The starting design was an antibody Fv of 235 residues, modelled against a mostly helical face of the bromodomain of transcription initiation factor TFIID subunit 1 from rice (Oryza sativa subsp. japonica). All structures and binding outcomes described here were computed, with no affinity measurements behind them.

Target: KRHRGGEVELSNILEKIVDHLRTMSCSFLFRKPVTKKEAPDYFDIIERPMDLGTIRDKVRKMEYKNREDFRHDVAQIALNAHTYNLNRHPHIPPLADELLELCDYLLEES

Starting design: VH: EVQLVESGAEVKKPGSSVKVSCKASGDTFSNYAYSWVRQAPGQGLEWMGGIALEYDVINYAQKFQGRVTITADESTSTAYMELSSLRSEDTAVYYCARGDLQDSDNGNFFANLGVWGQGTTVTVSS VL: QSALTQPASVSGSLGQSVTISCTGSSSRKDRIFDVSWYQQHPGKAPNLMIYDNKRSSGVSNRFSGSKSGNTASLTISGLQAEDEADYYCSSRNLFDQNVFGGGTKLTVL

Co-folded model of the target and the binder:
Amino acid sequence: KRHRGGEVELSNILEKIVDHLRTMSCSFLFRKPVTKKEAPDYFDIIERPMDLGTIRDKVRKMEYKNREDFRHDVAQIALNAHTYNLNRHPHIPPLADELLELCDYLLEES
Amino acid sequence: EVQLVESGAEVKKPGSSVKVSCKASGDTFSNYAYSWVRQAPGQGLEWMGGIALEYDVINYAQKFQGRVTITADESTSTAYMELSSLRSEDTAVYYCARGDLQDSDNGNFFANLGVWGQGTTVTVSS
Amino acid sequence: QSALTQPASVSGSLGQSVTISCTGSSSRKDRIFDVSWYQQHPGKAPNLMIYDNKRSSGVSNRFSGSKSGNTASLTISGLQAEDEADYYCSSRNLFDQNVFGGGTKLTVL
């Protein structure tokens, strides 16, 4: 499928952003999909799993039409962290909030 | 007991490079993140960068981006910092320091520098 | 200029308490996160006193740290002569870069 130059430019920008996010210490737990072995009840609680690896794949396939769709998936990571870790691991949701904060900063500067 | 032993003092000319080593003894090297912090005479502390091998992370302070290279050799338990294009304002004591990565599982690899080397004086003059 | 602002000096009398502040920039990228505090006597390497609201091993309970909003504080109670030193806060910024404050010289009167 042929892609227009604007779509290629957006994907290049988003790839730099997601690669940057994946190197941050706050991203350690969000780099790969949560597996059933790691959290057996995760998929009973979380309707829309999301992680930085999945986002990176979507960027490379040019699946994001704009910055807002990309941000929406990063925000889903934070929503899932808050939803699953309620009364479980209180220090995990703040890490996802930091990830989203960095995402917002990088999107604004791009 | 745990020690960080740095290489000896250096006198360098402007435009040259210096490479300082930091040898750790005691604990498993990869359990820690290693940072370089410098202090010019009469001045405050300045973080230059750090390395956390366990997570494949190297990060540099913006001020030193492009001039500093931090590496580590796990087999010899030694971290290195190389600073290029030296100027007189690079005259300082260069400390290596480390923090326990178990304390960084809340997203702060380079905080809590609990063990420090003795410092390496680097003097840059013509 | 450091993104973490500390007063240049503070003083207190033996037995009193002092508080040293550490304030992040209003910039989103330079707001403070968890703060560490270091003590440095002349000619010596810095010594970690407080990290993540915890005292480092061997540090007197006279030292305590707190954080409220964009300001962290180190409080030293029961001042003793040996507390006279330079004190540095550090935190990371949004880019996972560690940052030191400019330092505070504590004088014990």

Residues are numbered sequentially along each chain, and those of the binder are marked VH or VL. The light chain supplied most of the interface. VL Arg28, Arg31 and Arg92 formed salt bridges along an acidic helix bearing target Glu98, Glu101, Asp104 and Glu108, while VL Lys29, Phe33, Leu94 and Phe95 lay against the same helix. Nearby, VL Asp96, VH Gly107 and VH Phe109 gathered around target Ser25, and VH Tyr55 rested on target Phe28. Each step was compared with the baseline, the best design up to that point.

The first step was VH Asp105→Trp in CDR-H3, where the aspartate had only grazed target Leu95. The variant was predicted to leave the binder just as able to bind the target, and it was not kept. The tryptophan reached target His91, but several contacts disappeared, including VH Tyr55 with target Phe28 and the bridge from VL Arg28 to target Glu108. Gains and losses may have cancelled.

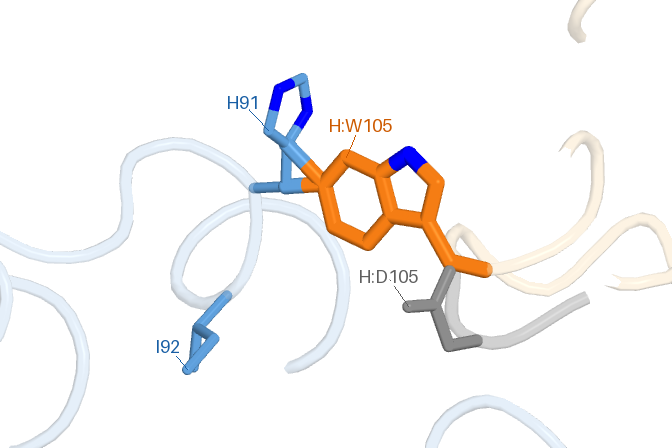
VH Asp105→Trp beside target His91 and Ile92, with the old side chain in gray, the new one in orange and target residues in blue. Each close-up shows one of several predicted models, with close polar atoms joined by dashes; the description keeps to bonds found in a majority of the models.

VL Asp96→Asn altered a CDR-L3 residue that touched target Met24 and hydrogen-bonded to both the backbone and side chain of target Ser25. Following this mutation, the binder was predicted to bind more weakly, and the baseline stood. No reliable pose emerged. Asparagine replaces a charged acceptor oxygen with a donor group, which may have suited the Ser25 site poorly despite the similar shape.

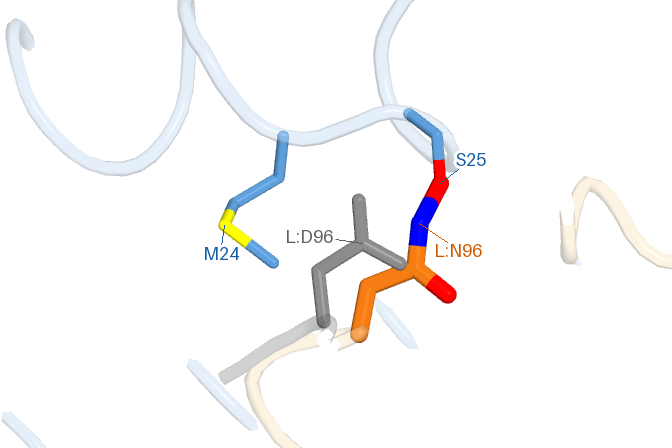
VL Asp96→Asn with target Met24 and Ser25.

VL Arg28→Ala shortened the CDR-L1 side chain that bridged to target Asp104 and Glu108. The variant was expected to bind less avidly than the baseline and was set aside. It could not be placed with confidence. Alanine can form neither bridge, but one substitution could not show whether charge, polarity or loop shape mattered.

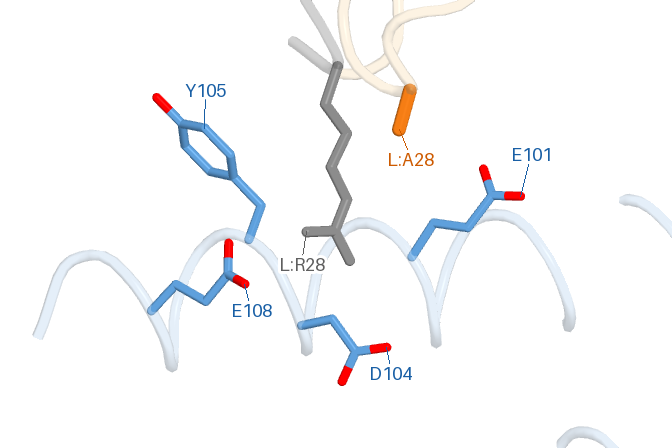
VL Arg28→Ala with target Glu101, Asp104, Tyr105 and Glu108.

In the same loop, VL Arg31→Val replaced the salt-bridge partner of target Glu101. With this mutation applied, predicted binding was reduced, so the arginine stayed. The modelled complex was uncertain, but a short, nonpolar valine would presumably have left the glutamate without its countercharge.

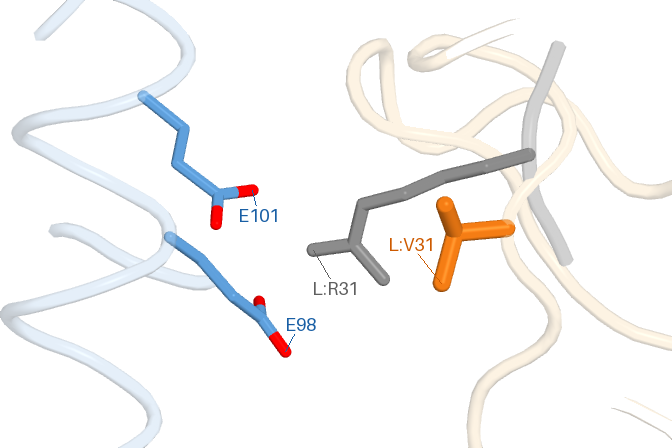
VL Arg31→Val with target Glu98 and Glu101.

VL Arg28→Asn put a neutral amide in place of the arginine paired with target Asp104 and Glu108. The variant was computed to be about as able to bind as the baseline, which remained unchanged. The asparagine made no lasting target contact, and VL Leu94 lost touch with target Tyr105. The salt bridges at this position therefore seemed dispensable, although the contacts did not explain why asparagine was tolerated and alanine was not.

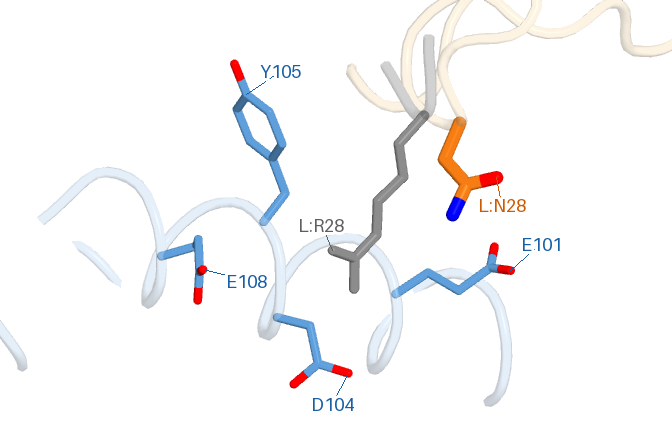
VL Arg28→Asn with target Glu101, Asp104, Tyr105 and Glu108.

VL Arg92→Asn made the same exchange in CDR-L3, where the arginine paired with target Glu98. Following this mutation, the binder was expected to bind more weakly, and the variant was dropped. It gave no dependable structure. Asparagine probably lacked both the reach and the charge to engage that glutamate.

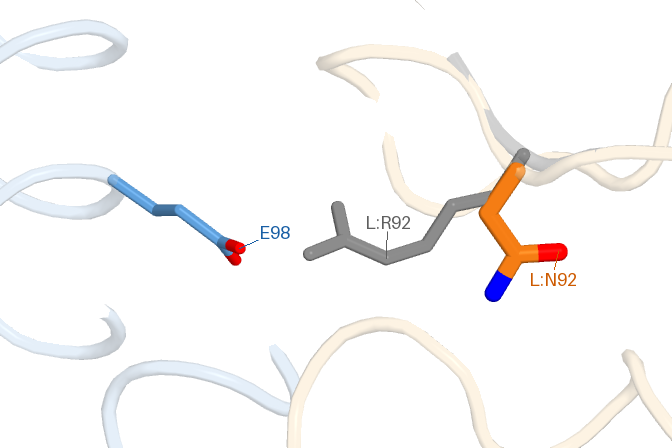
VL Arg92→Asn near target Glu98, with the variant laid onto the earlier design's pose.

VL Arg28→Glu reversed the charge facing target Asp104 and Glu108. The variant was predicted to bind less avidly than the baseline and was not retained. Its placement was unresolved, though repulsion between the new carboxylate and the acidic helix was a plausible cause.

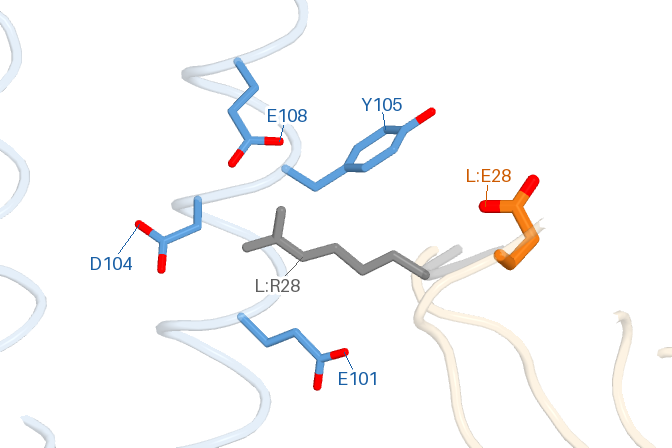
VL Arg28→Glu laid onto the earlier design's pose, with target Glu101, Asp104, Tyr105 and Glu108.

VL Arg28→Tyr offered the same two target acids an aromatic ring in place of the arginine. With tyrosine present, computed binding was reduced, and the baseline held. There was no trustworthy pose to inspect. Lost charge alone could not account for the result, since neutral asparagine had been tolerated. The position may also have been sensitive to side-chain shape or polarity.

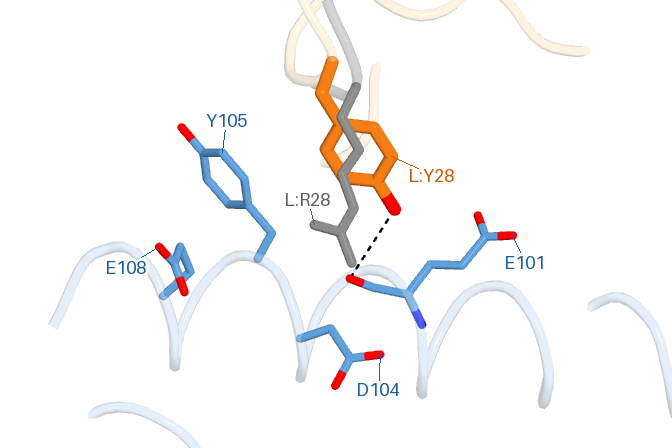
VL Arg28→Tyr with target Glu101, Asp104, Tyr105 and Glu108.

VL Phe95→Leu changed a CDR-L3 residue whose ring lay against target His20, Leu102 and Tyr105. The variant was predicted to leave the binder far better able to bind the target, and it became the baseline. The leucine touched only target Tyr105, while VL Arg28 gained packing against target Glu101 and Tyr105. VH Tyr55 and Phe109 lost their respective contacts with target Phe28 and Ser25. These changes did not readily explain so large a gain. Perhaps the smaller, more flexible side chain let the light chain settle more comfortably against the helix.

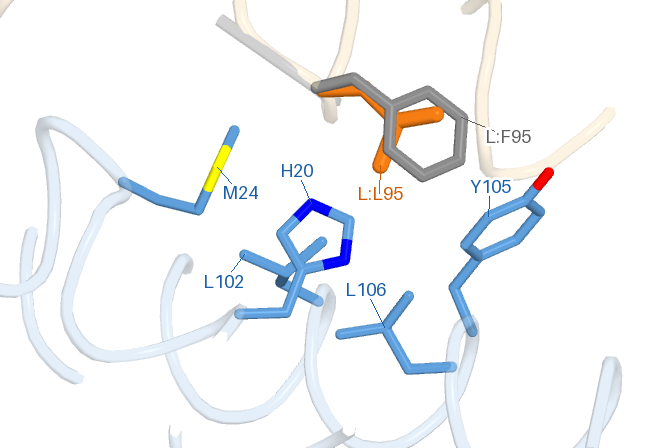
VL Phe95→Leu among target His20, Met24, Leu102, Tyr105 and Leu106.

VL Lys29→Asn replaced a CDR-L1 lysine that leaned on target Tyr105. Following this mutation, the binder was predicted to bind far more weakly, so the lysine was kept. No convincing complex was obtained. The methylene chain of lysine can lie along an aromatic ring, and the shorter, polar asparagine may have been unable to supply that surface.

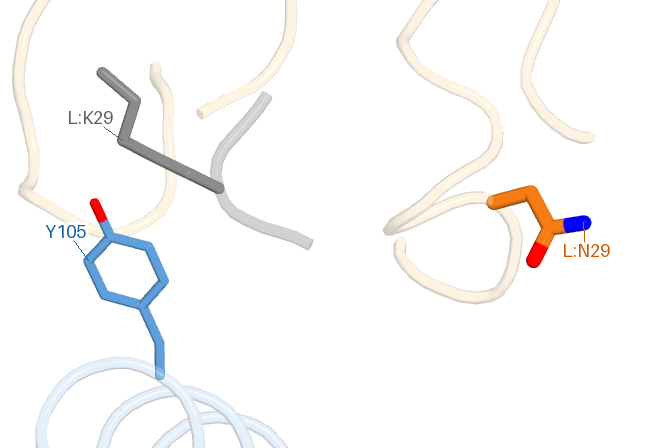
VL Lys29→Asn beside target Tyr105, with the variant laid onto the earlier design's pose.

The next step combined VH Asp105→Trp/VL Asn98→Gly, in CDR-H3 and CDR-L3 respectively. Neither original residue had a persistent target contact in the baseline. The variant was expected to bind more avidly, and both mutations were carried forward. The tryptophan met target His91, while the glycine made no stable contact. VH Tyr55 returned to target Phe28 and gained a backbone hydrogen bond with target Arg31, and VH Val57 reached target Ser25. Packing was lost between VL Arg28 and target Glu101, and between VL Phe33 and target Glu98.

Added aromatic surface and a more flexible CDR-L3 could both have contributed. The tryptophan alone had been neutral on the earlier baseline and the glycine was never tested alone, so neither could be given the credit.

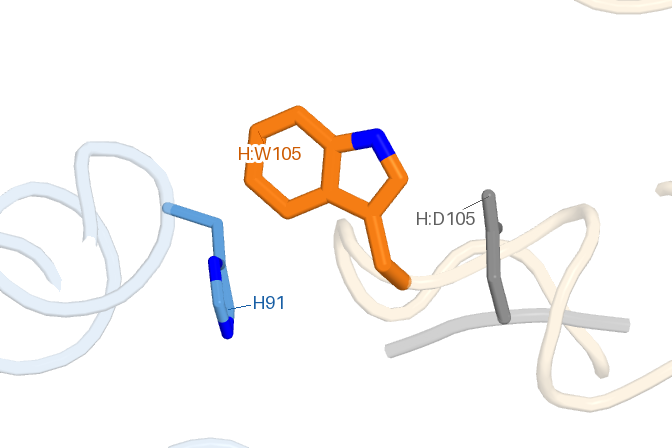
VH Asp105→Trp beside target His91.

VH Ser104→Tyr enlarged a neighbouring CDR-H3 residue that had no consistent contact with the target. With this mutation applied, predicted binding was enhanced, and the variant became the baseline. The tyrosine lay against target Ser25 and Phe28 and hydrogen-bonded to target Arg31. VH Trp105 moved from target His91 to Phe28, while VH Tyr55 gave up its hydrogen bond and VH Val57 left target Ser25. Tyrosine probably suited the site because its ring could join an aromatic cluster around target Phe28 while its hydroxyl offered a polar partner.

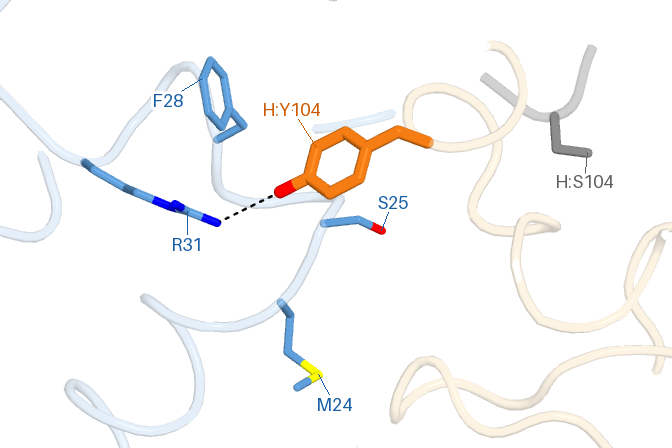
VH Ser104→Tyr with target Met24, Ser25, Phe28 and Arg31, the old binder laid onto the new pose.

VH Phe109→Thr/VL Asp96→Val changed two neighbours of target Ser25. In the baseline, the CDR-H3 phenylalanine rested on that serine, while the aspartate hydrogen-bonded to it, touched target Met24 and sat near the like charge of target Glu98. The variant was predicted to be far less able to bind and was discarded. Its binding mode was undefined. Any relief of charge repulsion was presumably outweighed by lost hydrogen bonds, lost packing or both. The earlier VL Asp96→Asn result suggested a role for the aspartate, but the two effects could not be separated here.

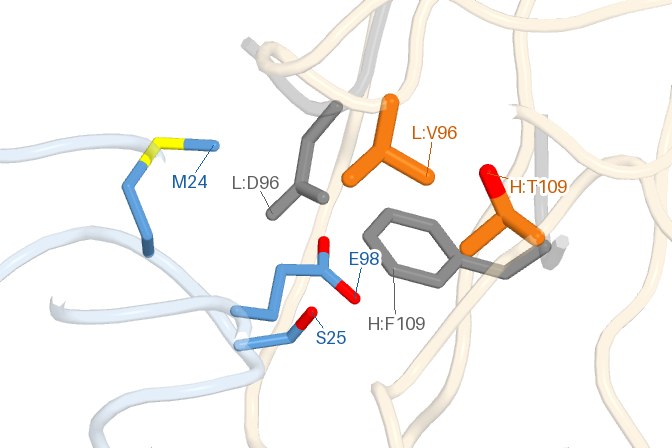
VH Phe109→Thr/VL Asp96→Val with target Met24, Ser25 and Glu98.

VH Gly107→Ser added a side chain to a CDR-H3 residue that by now only brushed target Ser25. Following this mutation, the binder was computed to bind more weakly, and the glycine was retained. The serine made slight contact with target Leu95, and VH Tyr104 lost its interactions with target Ser25, Phe28 and Arg31. Earlier contacts returned, from VH Tyr55, VH Val57 and VL Phe33 to target Arg31, Ser25 and Glu98 respectively, but apparently did not compensate. Glycine may have permitted the loop conformation that presented VH Tyr104 to the target.

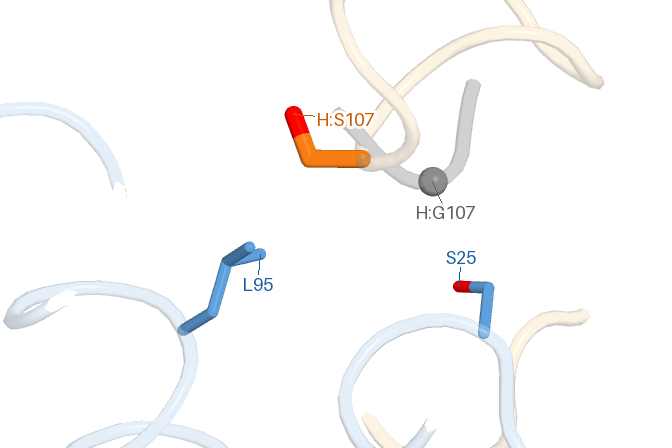
VH Gly107→Ser with target Ser25 and Leu95.

The best design of the series carried VH Ser104→Tyr/Asp105→Trp and VL Phe95→Leu/Asn98→Gly. It was predicted to bind far better than the starting design, and its interface was modelled with confidence.

Final design: VH: EVQLVESGAEVKKPGSSVKVSCKASGDTFSNYAYSWVRQAPGQGLEWMGGIALEYDVINYAQKFQGRVTITADESTSTAYMELSSLRSEDTAVYYCARGDLQDYWNGNFFANLGVWGQGTTVTVSS VL: QSALTQPASVSGSLGQSVTISCTGSSSRKDRIFDVSWYQQHPGKAPNLMIYDNKRSSGVSNRFSGSKSGNTASLTISGLQAEDEADYYCSSRNLLDQGVFGGGTKLTVL

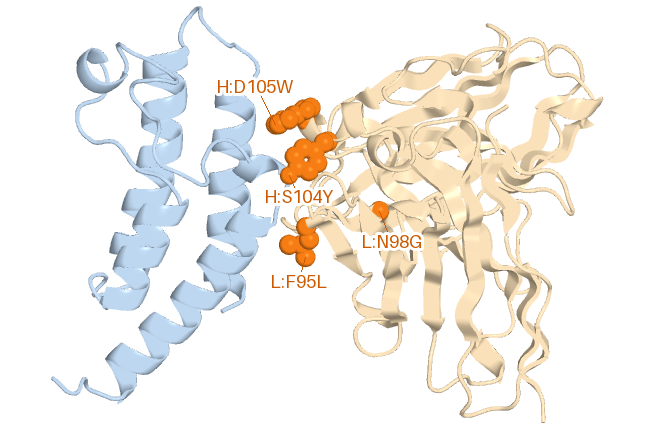
The whole final complex, with the target in pale blue, the binder in pale orange and side chains that differ from the start as orange spheres.

Taken together, the predictions favored a binder that served two patches. Along the target's acidic helix, they favored arginines at VL 31 and 92, paired with target Glu101 and Glu98. They also favored aliphatic packing, with VL Leu94 on target Glu101 and Leu102, and VL Lys29 and Leu95 on target Tyr105. Leucine was much preferred to phenylalanine at VL 95. VL 28 accepted arginine or asparagine, whereas alanine, glutamate and tyrosine were disfavored.

Around target Ser25 and Phe28, the predictions favored a hydrogen-bonding carboxylate at VL 96 and a tyrosine at VH 104, accompanied by the aromatic rings of VH Tyr55, Trp105 and Phe109, with glycine kept at VH 107. The changes they argued against were neutralizing VL Asp96, adding a side chain at VH 107, and exchanging the long basic residues at VL 29, 31 or 92 for short, neutral ones.